# Mutating a nanobody against a bacterial cupin

The target was a bacterial cupin type-2 domain-containing protein: MQNKFSLAAAQEALKQSGQEFTLLLEHGTLAVELYQPHETVKQTPHEQDEVYVIATGESKFFLSGETSQVRAGDFLFVPAAAEHRFLNFSPDFSTWVLFYGPKGGENGIVKKVAIP

The starting binder was a 118-residue nanobody: EVQLQASGGGLVQPGGSLRLSCAASGINFANSFNSWYRQAPGKQREVVATITFVGNTDYQDSVEGRFTISRDMAKNTVYLQMNSLKPEDTAVYFCNARLSPLMRLEYWGQGTQVTVSS

This is the structural model for those sequences.
Amino acid sequence: MQNKFSLAAAQEALKQSGQEFTLLLEHGTLAVELYQPHETVKQTPHEQDEVYVIATGESKFFLSGETSQVRAGDFLFVPAAAEHRFLNFSPDFSTWVLFYGPKGGENGIVKKVAIP
Amino acid sequence: EVQLQASGGGLVQPGGSLRLSCAASGINFANSFNSWYRQAPGKQREVVATITFVGNTDYQDSVEGRFTISRDMAKNTVYLQMNSLKPEDTAVYFCNARLSPLMRLEYWGQGTQVTVSS
């Protein structure tokens, strides 16, 4: 079973297809894509919890009324139904996108490490 | 307009074979995950076989070794070869193309009936 998804290979597949996205893995509720936007995306909130792991470049990131700067290496958690979008992204911007869990997201409290 | 057209179903005896086809128009399968699902009377629709755009395949345990998913990119068509058919394979079979959960790009074909009965 293939268990490695090379960033370089996925970026090449996007370049060759001309698409902004490539689905790489599905297993149960888990889906994984590489996403490289060409223009500011009209995104609607998604039904599952999702995670972005920024692979290359940088962007502004809007989440539920607040905007932050994100860059390669950053991990972003987006709860189900939360309004979000990438803005003013660099020409080389790309990110892994992972969807998981039930429709409406996981119930309960988000446990996280408080890092000042 | 995107259309997936499934065909090739029919009535066969146990032990027989059928080959289902799913031809696409309006989309390109080059970057999609393609799957065959089936739905038997009174049961939920279930995935039977999946093929990725790089050719990796996966099968439901009950059909592994008997069914083979494949595709022909020149014809933009996905196939399901079904061998050693059993009465429990009786169902309506649907093809599916999924391009992006992020962009909500998923398409279904019309069903094709497969009936395995003596």

The site centred on target strands carrying F21–E26, A31, E33, Y35, V97 and F99, bordered by helical and loop residues. The binder's CDR3 made most of the contacts, while its F33 in CDR1 lay across target L23–E26. Numbering is sequential along each chain, without an antibody scheme.

All structures and binding effects here are model predictions, and experiments might disagree. Each mutant was built on the best design so far, the incumbent, and compared with it.

## Mutant 1

F53M, R98E, S100F and L102Y came together. Binder F53 grazed target T22–L24, R98 formed a salt bridge with target E26, and S100 hydrogen-bonded to target E33. L102 lay against target Y35, V97 and F99.

The set was expected to weaken binding and was dropped. It could not be placed reliably, though putting glutamate opposite target E26 plausibly caused repulsion.

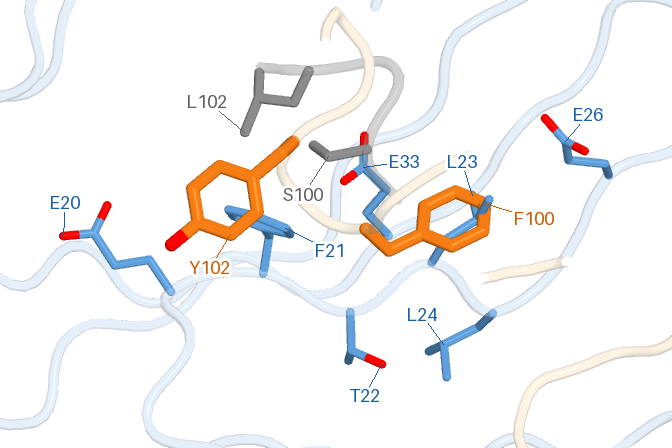
L102Y and S100F laid onto the earlier pose near target F21 and E33, with old side chains gray, new ones orange and target residues blue. Only one of the repeated predictions is pictured each time, with dashes for its possible hydrogen bonds; the discussion ignores those that don't recur across predictions.

## Mutant 2

F33L shrank the binder side chain covering target L23, L24, L25 and E26.

The predicted effect was unfavorable, so phenylalanine stayed. No dependable structure emerged; perhaps this interface could not spare the ring's packing area.

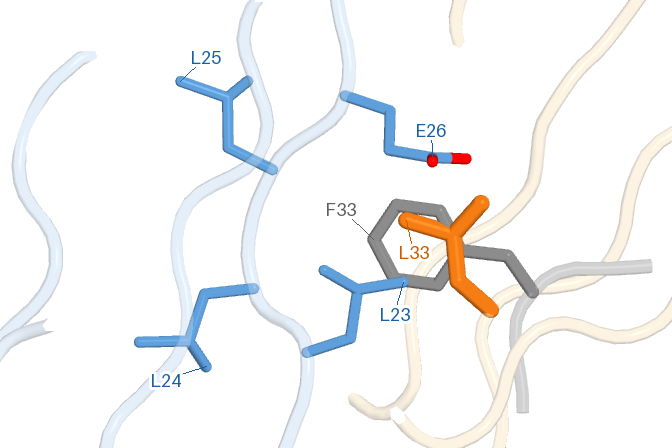
F33L beside target L23–E26.

## Mutant 3

F53Y and L102W enlarged a peripheral binder residue and a central one. Besides packing, L102 made backbone hydrogen bonds to target E33 and H46.

Versus the incumbent, the pair was predicted to bind worse and was discarded. Its placement was uncertain, but tryptophan may have been too bulky to let that backbone approach.

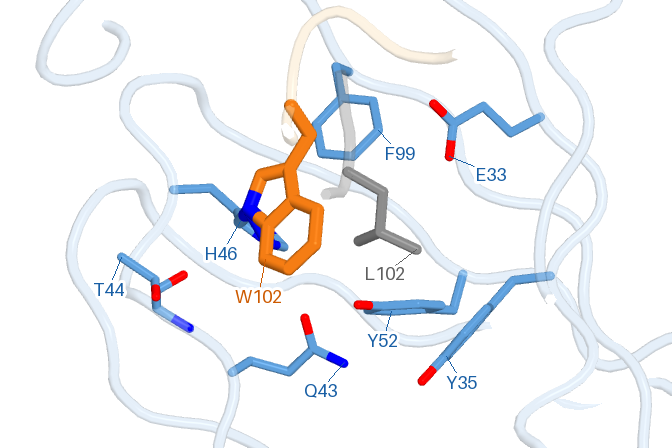
L102W among target E33, Y35, H46 and F99.

## Mutant 4

P101V replaced the binder proline resting against target L23, E33 and F99.

With valine introduced, modelled binding tightened, giving a new incumbent. V101 touched target A31 and F99 and made a backbone hydrogen bond to target E33, while binder R98 gained contact with target L23. Proline lacks a backbone NH, so valine probably helped by supplying that donor while remaining compact and hydrophobic.

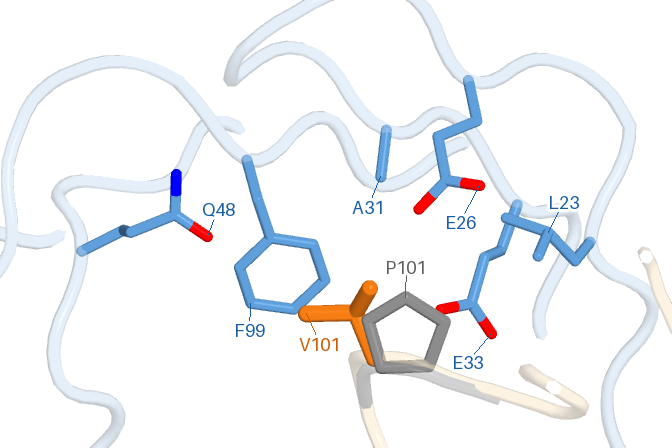
P101V near target A31, E33 and F99.

## Mutant 5

F33I, F53S and S100H altered the binder's cover over target L23–E26, a glancing contact with target T22 and L23, and the serine bonded to target E33.

They were expected to weaken binding greatly and were rejected. The binding mode was unresolved, although histidine may have fitted poorly in the serine's place.

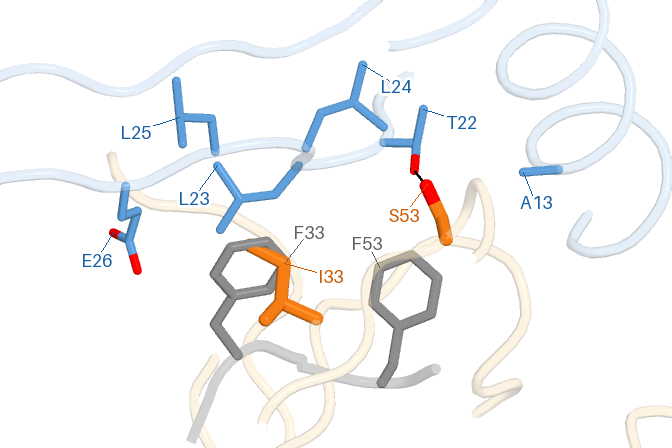
F33I and F53S along target T22–E26.

## Mutant 6

Next came N56Q, L99Y and S100M. Binder N56 now only brushed target Q2, and L99 skimmed target F21 and L23. S100 sat against target F21 while bonding to E33.

The computed effect was strongly unfavorable, leaving the incumbent in place. No credible complex formed in the prediction. Methionine cannot reproduce serine's hydroxyl bond, which was one possible cause.

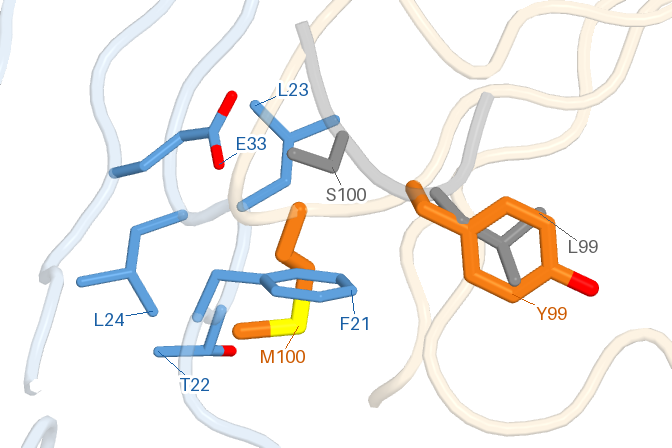
S100M and L99Y laid onto the earlier pose near target F21, L23 and E33.

## Mutant 7

R98K, L102P, M103S and L105S all fell in CDR3. Binder R98 paired with target E26, L102 bonded to target E33 and H46, and M103 and L105 leaned on target F21.

Against the incumbent, this mutant was predicted to bind far worse and was set aside. Its pose was unreliable. Proline would remove a backbone donor, and the serines would strip hydrophobic cover from target F21.

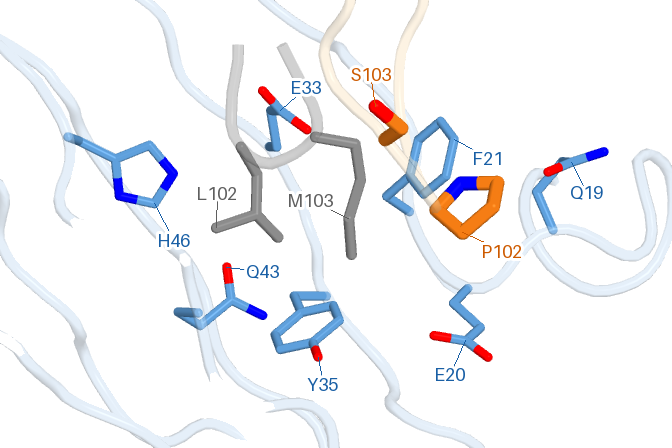
L102P and M103S laid onto the earlier pose near target F21, E33, Y35 and H46.

## Mutant 8

L99M and V101L changed a light binder contact with target F21 and L23, and the valine nestled against target A31 and F99.

Introducing them gave much looser modelled binding, with no trustworthy placement, so neither was kept. Leucine retains the backbone NH, so its extra length may have been the problem, though L99M could also have contributed.

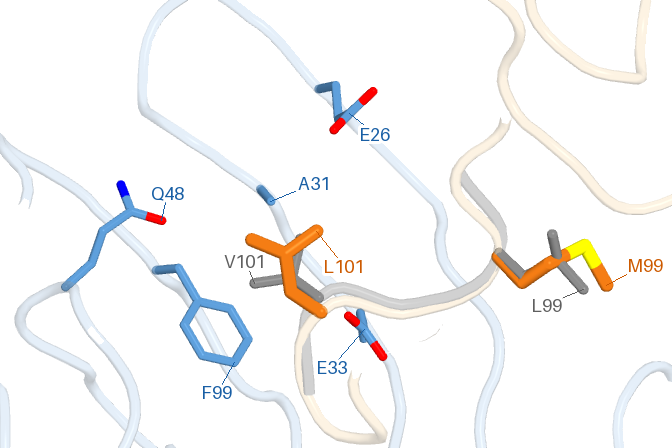
V101L and L99M with target A31, E33 and F99.

## Mutant 9

F33Y, L99F and L105E affected binder residues that respectively covered target L23–E26, grazed target F21 and L23, and rested on target F21.

The trio was expected to weaken binding severely and was dropped. The geometry was uncertain, but a carboxylate seemed a poor partner for the ring of target F21.

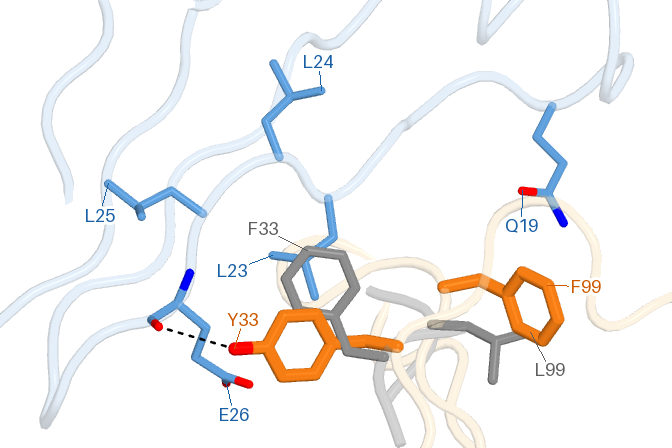
F33Y and L99F near target Q19 and L23–E26.

## Mutant 10

N31Y, N56S and R98K were combined. Binder N31 and N56 only brushed target S17 and Q2, respectively, while R98 touched target L23 and paired with E26.

The predicted effect was favorable, and all three were carried forward. Y31 settled against target S17, S56 had no persistent contact, and K98 preserved the packing and salt bridge. Tyrosine's reach may have helped, though no mutation was isolated. R98K now looked an unlikely main culprit in mutant 7.

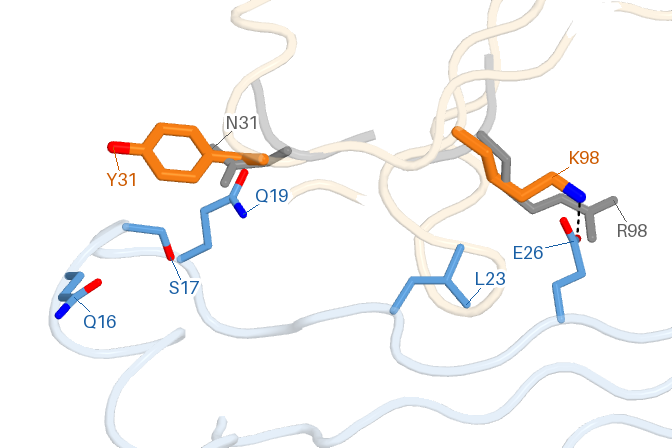
R98K and N31Y with target S17, L23 and E26.

## Mutant 11

F53V, V54L and D58N in CDR2 accompanied M103F. Binder F53 skimmed the target, V54 and D58 had no lasting contacts, and M103 lay on target F21.

This mutant was predicted to bind better than the incumbent and replaced it. F103 spanned target F21, Y35 and V41, L54 reached target L24, and V53 and N58 made only glancing contacts. Binder Y31 gained a hydrogen bond to the target Q16 backbone, and V101 met target L23. Broader hydrophobic packing probably contributed, but the credit was shared.

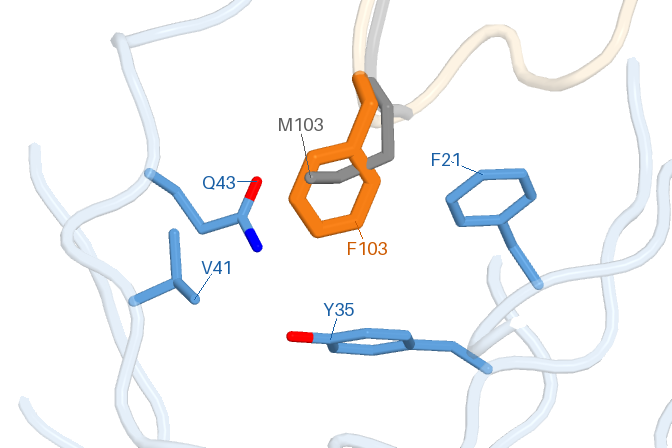
M103F among target F21, Y35 and V41.

## Mutant 12

L105I changed the branching of a binder side chain resting on target F21.

With isoleucine in place, modelled binding held about steady, and the incumbent stayed. I105 kept the contact, suggesting that either aliphatic shape served.

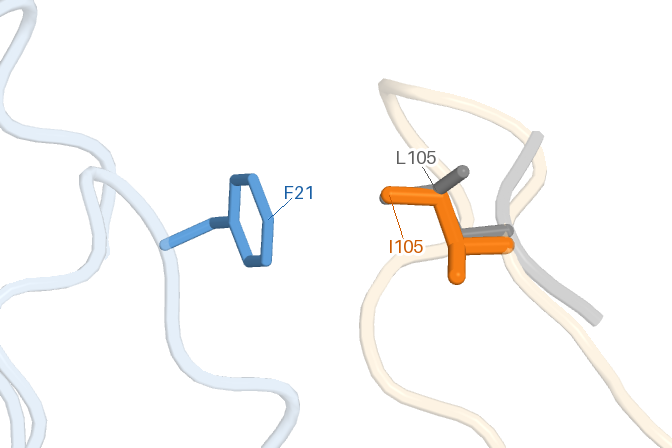
L105I beside target F21.

## Mutant 13

Y31R, L102F and L105E followed. Binder Y31 engaged target Q16 and S17, L102 packed against target Y35, Q43, V97 and F99, and L105 touched target F21.

These were expected to weaken binding greatly and were discarded. Without a settled structure the cause remained open, though an aromatic at binder 102 and glutamate at 105 had both accompanied earlier losses.

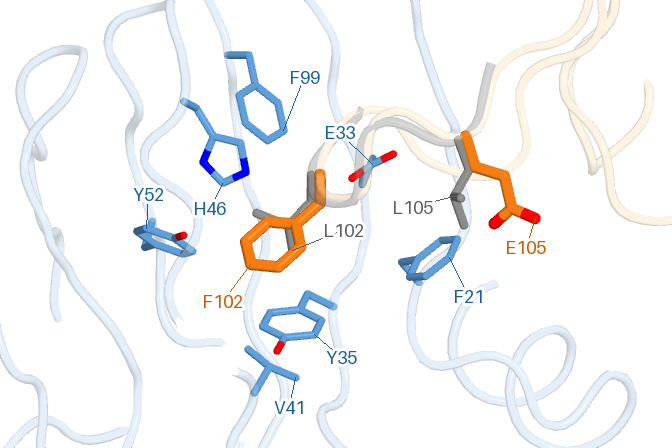
L102F and L105E near target F21, Y35 and F99.

## Mutant 14

Y31D, F33I, N58D and R104N spanned all three binder loops. Y31 bonded to target Q16, F33 covered target L23–E26, N58 grazed target M1, and R104 touched target T44 and bonded to the P45 backbone.

The computed effect was unfavorable, so none was retained. D31 bonded to target Q19 instead, I33 touched only target L23 and L25, and D58 and N104 lost steady contact. Binder L54 also left target L24. The shorter side chains probably surrendered too much interface.

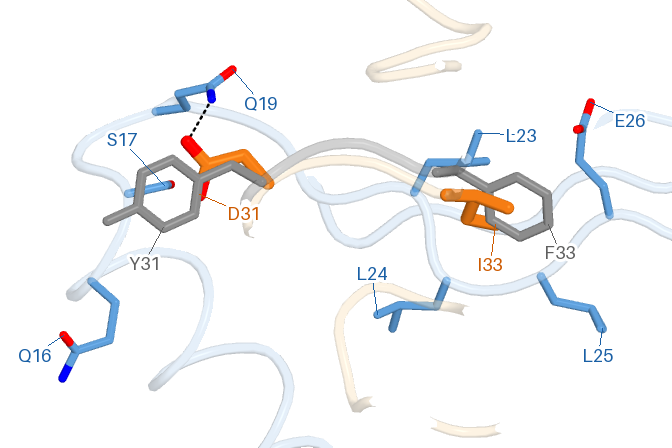
F33I and Y31D near target Q16, S17, Q19 and L23–E26.

## Mutant 15

F33L was paired with T52I. Binder F33 lay over target L23–E26, while T52 just skimmed target Q2 and L24.

The pair was predicted to bind better and became the incumbent. L33 kept target L23, L25 and E26, and I52 packed against target Q2 and F5. Since F33L alone had lost ground in mutant 2, its effect apparently depended on context. I52 or the intervening mutations, including L54 on target L24, may have compensated for the missing ring.

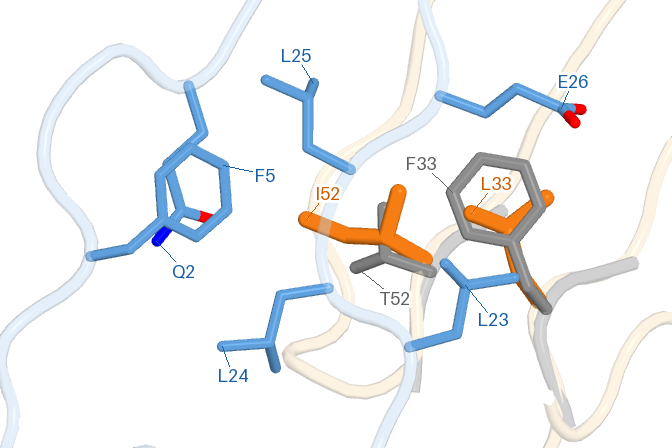
F33L and T52I with target Q2, F5 and L23–E26.

## Mutant 16

I52V, L99Y, S100R and L105N were tried together. Binder I52 touched target Q2 and F5, L99 grazed target Q19, F21 and L23, S100 bonded to target E33, and L105 rested on target F21.

Introducing them loosened modelled binding greatly, and they were rejected. No convincing pose resulted. Although arginine complements the charge of target E33, it may have been too large here.

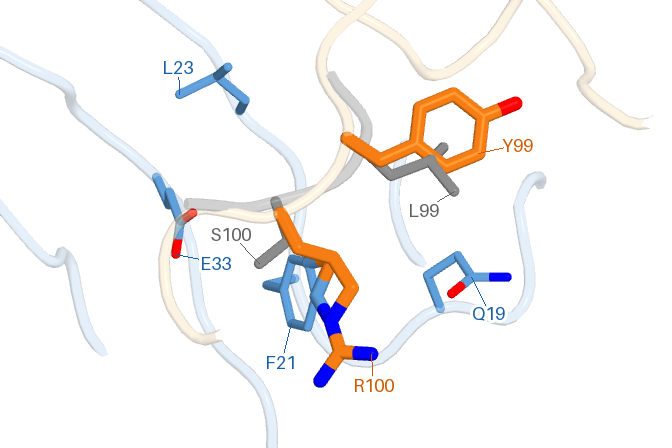
S100R and L99Y laid onto the earlier pose near target F21, L23 and E33.

## What the predictions favor

Mutant 15 was best overall, with a confidently modelled interface and far better predicted binding than the start. It carried N31Y, F33L, T52I, F53V, V54L, N56S, D58N, R98K, P101V and M103F.

Its sequence was: EVQLQASGGGLVQPGGSLRLSCAASGINFAYSLNSWYRQAPGKQREVVATIIVLGSTNYQDSVEGRFTISRDMAKNTVYLQMNSLKPEDTAVYFCNAKLSVLFRLEYWGQGTQVTVSS

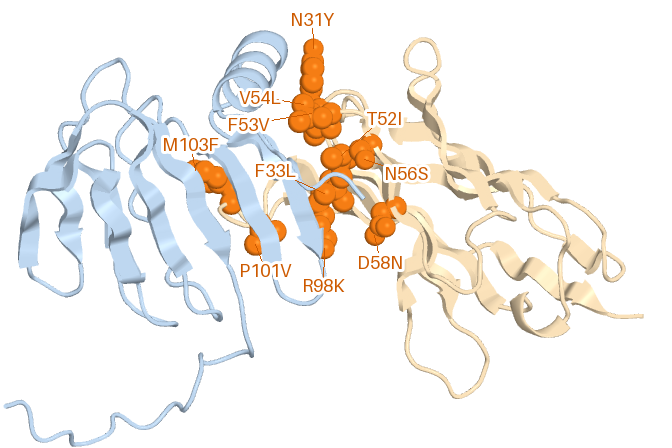
The final complex, with the target pale blue, the binder pale orange and mutated side chains as orange spheres.

The predictions favor a CDR3 that combines backbone hydrogen bonding with closely fitted side chains. Binder 98 wants a positive charge facing target E26, and 100 a small hydroxyl for target E33. Valine at 101 and leucine at 102 offer backbone bonds to target E33 while packing on target F99. Phenylalanine at 103 and leucine or isoleucine at 105 cover target F21, and arginine at 104 reaches the target P45 backbone.

Around this core, the models favor binder Y31 against target Q16 and S17, a hydrophobic residue at 33 over target L23 and L25, I52 against target F5, and L54 against target L24. Leucine at 33 was favored only with the other retained mutations present.

They disfavor an acid at binder 98, larger residues at 99–101, aromatics or proline at 102, and polar residues at 105. Those warnings remain tentative, because each came from combined mutations without a reliable structure.